# Minibinder design against Geobacillus 3-hydroxybutyryl-CoA dehydrogenase

The target is 3-hydroxybutyryl-CoA dehydrogenase from Geobacillus.

Target sequence (possibly one domain): MAETIAVIGAGVMGSGIAQTAAMAGKTVHFYDVSETALQNGLASVEKSLRRFVKAGQLSEQEAEAALGRIRPATGSARRSFCASSLKPGI

Starting binder: EKELKLIKLLIELLKELVELIEEKISNGDLPTIRLNSKGGGVTIRVIRASPNTIAFIVEDDDDDDDDDDFDLKTLQKMHKVFEEVKKKIEKLNQ

Predicted complex (target, then binder):
């Protein structure tokens, strides 16, 4: 069973997929070439999780755990994706 | 409240997608599934990147630059996308 979801693209839809996967208990690797887009997507996920907590539909602990499952990466995501068996040649 | 109900539906749907991908792509291959949603400018490629990792490569259209992520409209779009992905994966078994 896959324990990790990689989301490439931190637009509106990508951020939503990342949140959904994190709330489903998956580790999420959240990539975009734009650091700004990635930070905006993370902020949107956090804002959404806080709304669920305020509504009583998600505990603070569950929200923090979900947010903690999302692992952001920028610019170098392709090298990280490929680097499991390769050393970078300068 | 409708948003909360829809996100829970999406969580269940995501779990189903993961199971379907594991069943259809169970031999450790890294297949590319290209899916285009007809109703929105979204292209999603689903890739089994490793036995433990599924990748969603998302290219969406930014025509509607809506900063209210995860409102009801966005959640309904996600639901349509997830159902389209599920249908395409199910057709692979035919």

All structures here are models, and the binding effects estimated from them have not been tested in the lab.

1. The first design makes the binder changes E22A, A49L and D69E. Glu22 touches target Met1 and Ala2, Ala49 grazes target Phe81, and Asp69 hydrogen-bonds to target Ser44. Predicted binding is essentially unchanged, so the starting design stays. Ala22 loses most of that position's contact while Glu69 forms a salt bridge with target Lys47, possibly an even trade.

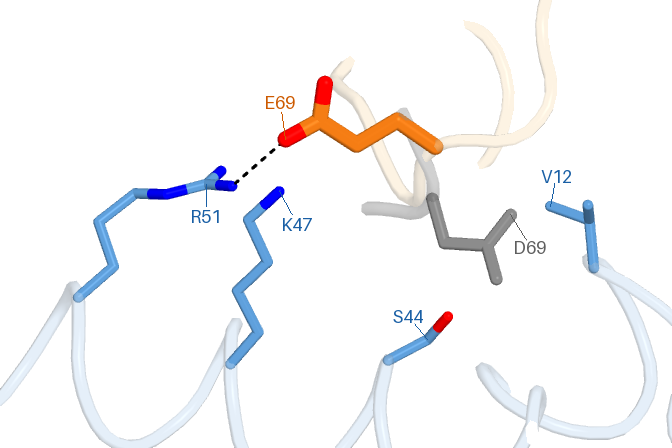
D69E near target Ser44 and Lys47, with the old side chain gray, the new one orange and target residues blue. In every panel, a dashed line is a polar contact in that particular model; the description keeps to bonds found in a majority of the models.

2. Next come E1S, L4F and T53E. Glu1 has no steady contact, Leu4 in helix 1 rests on target Phe52 and Gln57, and Thr53 in strand 3 meets target Thr4. Predicted binding is improved, and all three changes carry forward. Ser1 hydrogen-bonds to target Gln57, while Phe4 and Glu53 keep the same partners. The new bond or the larger ring may help, but neither is tested alone.

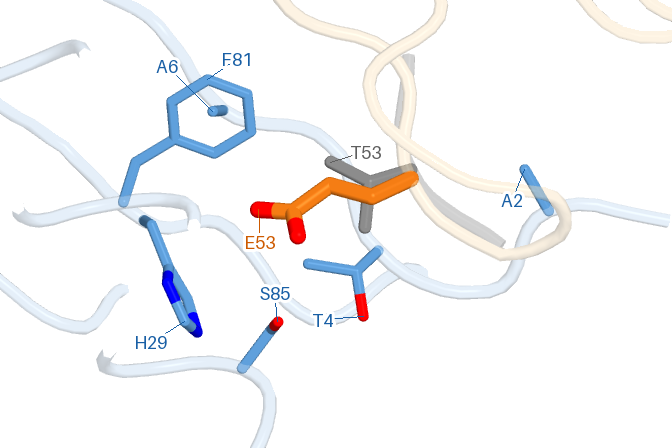
T53E beside target Thr4, Ala6 and His29.

3. F4V and E22L alter both ends of helix 1, where Phe4 touches target Phe52 and Gln57, and Glu22 hydrogen-bonds to the backbone of target Met1 and Ala2. With predicted binding about unchanged, neither is kept. Both new side chains pack against the old partners. The hydrogen bonds from binder Ser1 and Glu22 disappear, suggesting that neither is essential.

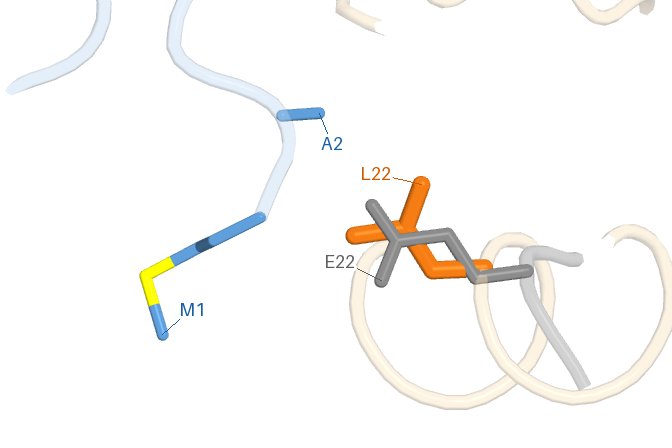
E22L beside target Met1 and Ala2.

4. L14N replaces a helix 1 leucine lying against target Thr20 and Ala21, and F56T a strand 3 phenylalanine against target Ile5 and Ile17. Predicted binding is greatly reduced, and design 2 stands. Asn14 hydrogen-bonds to target Thr20, and Thr56 keeps its backbone bonds but loses the ring's packing. Small polar groups probably cover this largely hydrophobic surface poorly.

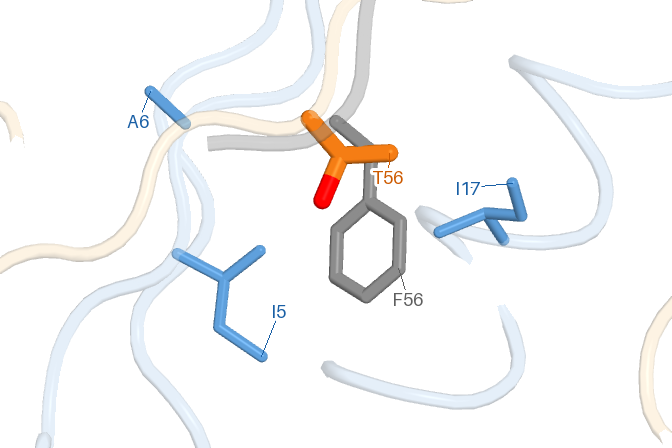
F56T with target Ile5, Ala6 and Ile17.

5. F4M and I7N change neighbors on helix 1. Both old residues touch target Phe52, and Ile7 also reaches target Gln19 and Met23. Predicted binding is roughly unchanged, so both changes are dropped. Met4 keeps its partners, Asn7 loses target Gln19, and binder Glu3 gains a salt bridge to target Arg51. This end of the helix appears tolerant.

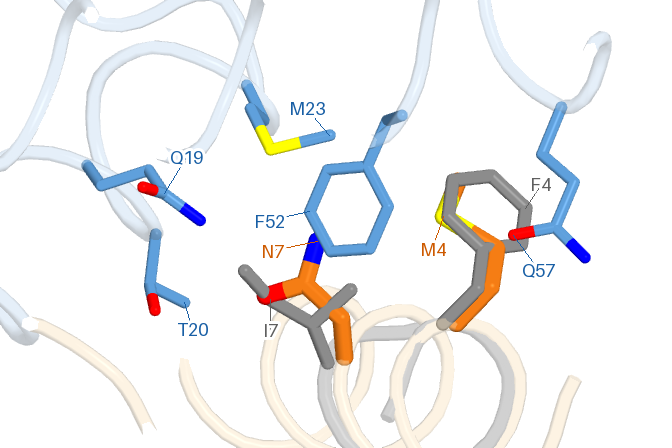
I7N and F4M near target Met23, Phe52 and Gln57.

6. This design combines I7D, I11L, I54R and A55S. Ile7 and Ile11 share target Met23, Ile54 pairs with the target strand and touches its Ala2, and Ala55 makes only glancing contact. Predicted binding is sharply reduced, and nothing is kept. The model cannot place the binder reliably, so contacts offer no explanation. Putting charges at two hydrophobic positions is a plausible cause.

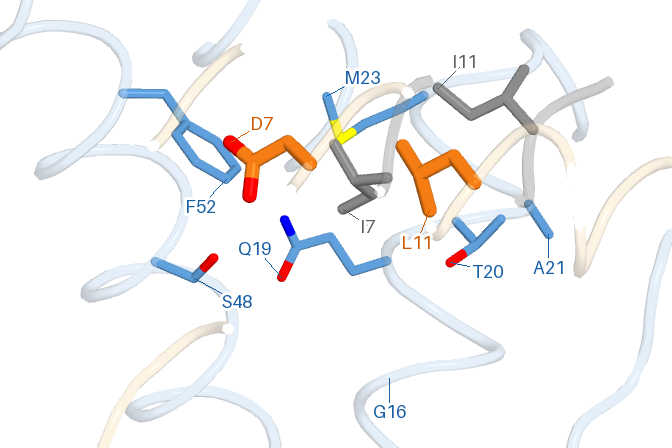
I11L and I7D laid onto the earlier pose, near target Thr20, Met23 and Phe52.

7. E22W, I54M and K77I follow. Glu22 holds the target's N-terminus, Ile54 makes backbone bonds to target Thr4 and Ala6, and Lys77 in helix 2 leans on target Met13. The result is reduced predicted binding, and the changes are discarded. Trp22 and Ile77 still pack, but position 22 loses its hydrogen bonds and Met54 its bond to target Thr4. The end of the strand pairing may be loosening.

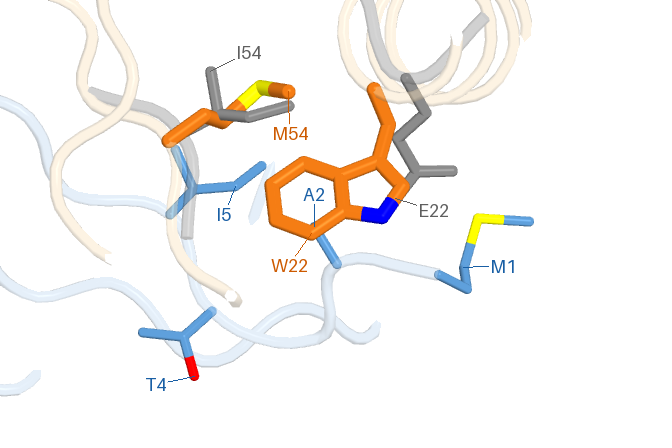
I54M and E22W near target Met1, Ala2 and Thr4.

8. The changes are E3N, E19V, F56S and F70Q. Glu3 touches target Phe52, Glu19 target Met1, and Phe56 target Ile5 and Ile17. Phe70, in a loop, lies against two target helices around Gly16 and Val45. Predicted binding is greatly reduced, leaving design 2 in place. No reliable pose emerges, perhaps because two aromatic anchors become polar.

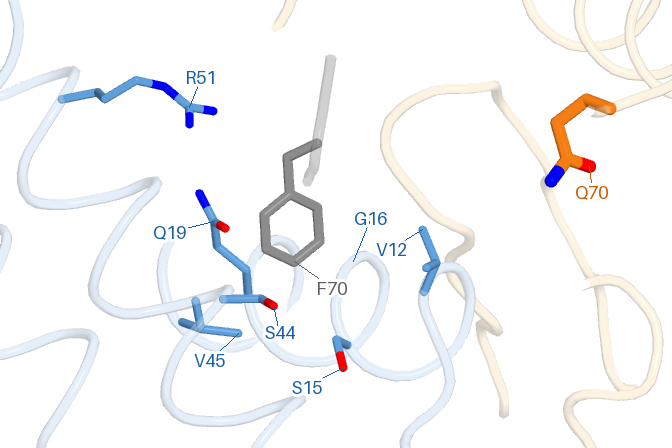
F70Q laid onto the earlier pose, near target Ser15, Gly16, Ser44 and Val45.

9. In E19D, I25M and A49V, the old Glu19 touches target Met1, Ile25 has no steady partner, and Ala49 meets target Phe81. Predicted binding comes out about unchanged, and none is adopted. Asp19 only brushes the target, and Met25 and Val49 make no lasting contact, so these positions seem peripheral.

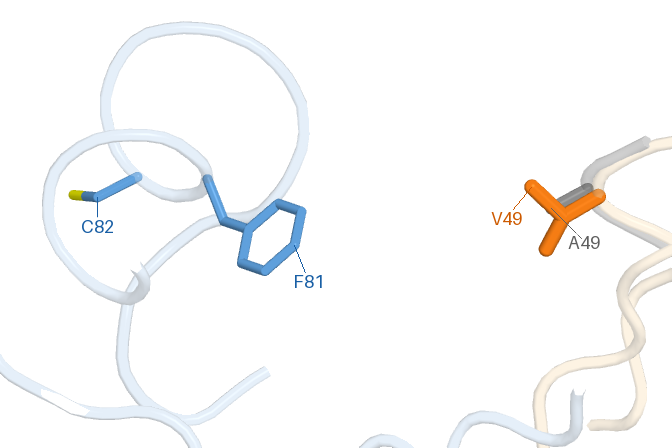
A49V near target Phe81 and Cys82.

10. F4Y, L14N, D63H and V81S come together. Phe4 contacts target Phe52 and Gln57, Leu14 target Thr20 and Ala21, and Val81 target Met13, while Asp63 has no steady partner. Predicted binding is strongly reduced, and the set is dropped. Tyr4 adds a hydrogen bond to the target Gln57 backbone, but Asn14 loses target Thr20, and packing around target Met13 thins. Lost hydrophobic contact is the likely cost, although L14N again has companions.

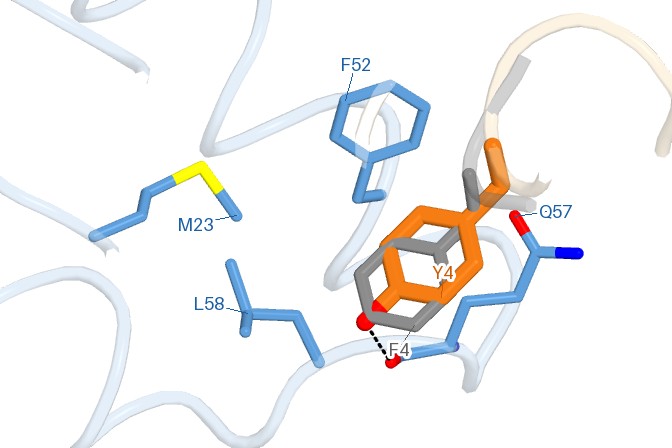
F4Y beside target Phe52 and Gln57.

11. This design carries V18M, F56V, V81W and F82V. Val18 skims the target, Val81 touches its Met13, and both phenylalanines meet its Ile17. Predicted binding is greatly reduced, so design 2 remains the best design so far. The pose shifts, neither new valine reaches target Ile17, and helix 1 loses contacts with target Met23 and Ala24. All the replacements are hydrophobic, suggesting that size and shape matter too.

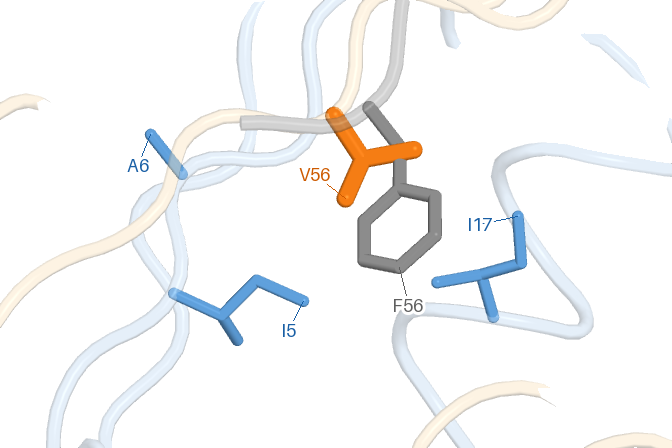
F56V with target Ile5, Ala6 and Ile17.

12. Next are D29G, I54L, D65R and F70I. Neither loop aspartate has a steady contact, Ile54 touches target Ala2, and Phe70 covers target Ser15, Gly16, Ser44, Val45 and Ser48. Predicted binding is improved, making this the best design so far. Leu54 adds target Ile5. Ile70 gives up target Ser48, but its backbone hydrogen-bonds to target Arg51. Binder Glu3 also pairs with that arginine, and the binder Asp68 backbone bonds to target Ser44. The loop may sit better, though no single change can be credited.

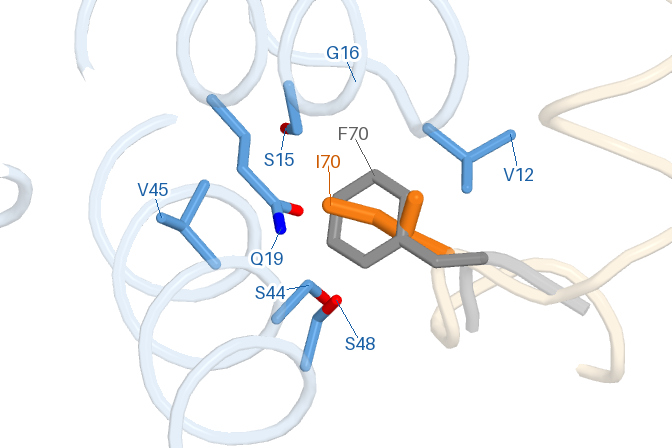
F70I among target Ser15, Gly16, Ser44, Val45 and Ser48.

13. F4I, L14Y and E22S run along helix 1, where the old residues touch target Phe52, Thr20 and Met1 respectively, and F56Q replaces the ring on target Ile5. Predicted binding is sharply reduced, and design 12 stands. Without a dependable pose the cause is uncertain, but Tyr14 may be too bulky and Gln56 too polar.

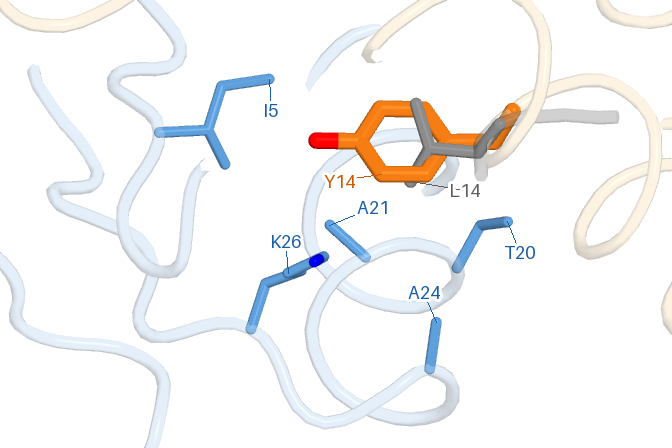
L14Y near target Thr20, Ala21 and Ala24.

14. D69P and K77D replace a loop aspartate salt-bridged to target Lys47 and a lysine resting on target Met13. They leave predicted binding nearly unchanged and are not kept. Pro69 packs against target Lys47, Ser48 and Arg51, while Asp77 hardly reaches the methionine. New loop packing may offset the losses.

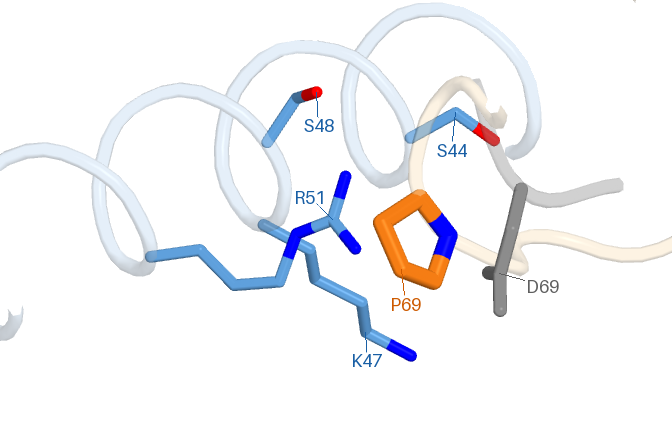
D69P beside target Lys47, Ser48 and Arg51.

15. L54I and D60E both lie in strand 3. Leu54 touches target Ala2 and Ile5, and Asp60 grazes target Val12 and Met13. Predicted binding is improved, and both carry forward. Ile54 gives up target Ile5, while Glu60 packs against target Gly11 and Met13 and hydrogen-bonds to the backbone of target Val12, Met13 and Gly14. Its extra methylene probably lets the carboxylate reach the free amides at the start of that helix, though the change is not tested alone.

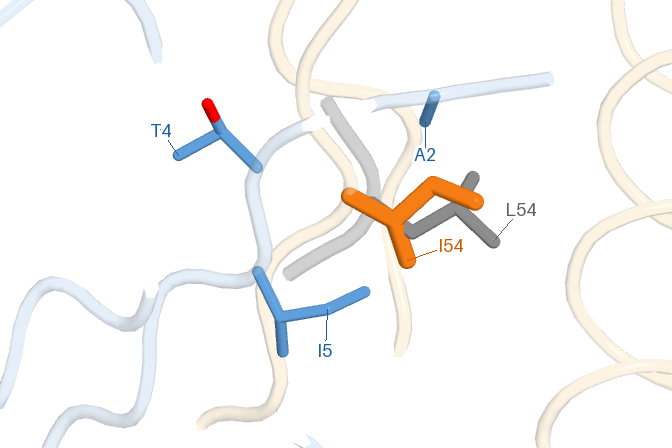
L54I with target Ala2, Thr4 and Ile5.

16. This design makes E22Y, N52K, A55W and E60W. Glu22 bonds to target Ala2, Asn52 pairs with the backbone of target Glu3 and Thr4, Ala55 skims the target strand, and Glu60 caps the target helix. Predicted binding is reduced, and the changes are dropped. In a shifted pose, Trp55 meets target Thr4 and His29, and Trp60 target Met13 and Ile17. This packing apparently cannot replace the hydrogen bonds lost at binder positions 22, 52 and 60.

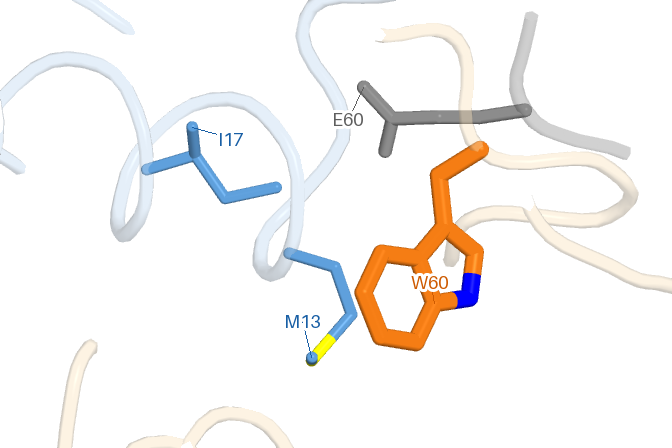
E60W near target Met13 and Ile17, with the old binder laid onto the new pose.

Design 15 is the best overall, with a confidently modeled interface and predicted binding greatly improved over the start. It carries E1S, L4F, D29G, T53E, D60E, D65R and F70I.

Final binder: SKEFKLIKLLIELLKELVELIEEKISNGGLPTIRLNSKGGGVTIRVIRASPNEIAFIVEEDDDDRDDDDIDLKTLQKMHKVFEEVKKKIEKLNQ

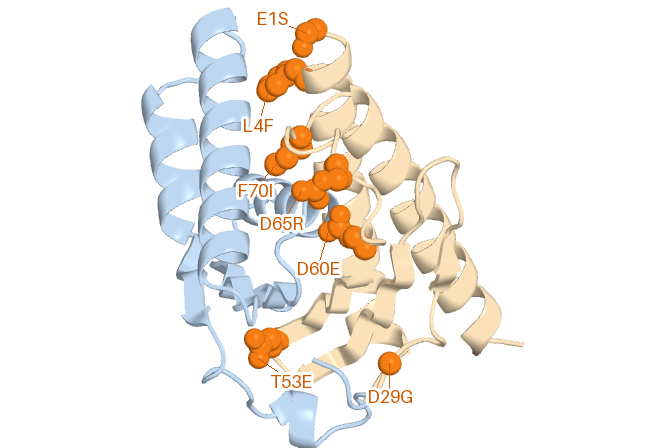
The final complex, with the target pale blue, the binder pale orange and side chains that differ from the start as orange spheres.

The predictions favor a binder whose residues 52 to 58 pair with the target strand through Thr4, Ala6 and Ile8. Around it they favor hydrophobic side chains: Leu14 on target Thr20 and Ala21, Ile11 on target Met23, isoleucine or leucine at 54, and Phe56 and Phe82 on target Ile17. The best model also has Glu60 capping the target helix at Val12 to Gly14, and Ile70 against target Gly16 and Val45. Binder positions 4 and 69 accept varied side chains.

The changes to avoid, all judged in combination, are smaller or polar residues at 56, polar or bulky ones at 14, charges at 7 and 54, and substitutions that give up hydrogen bonds along the paired strand or at the helix cap.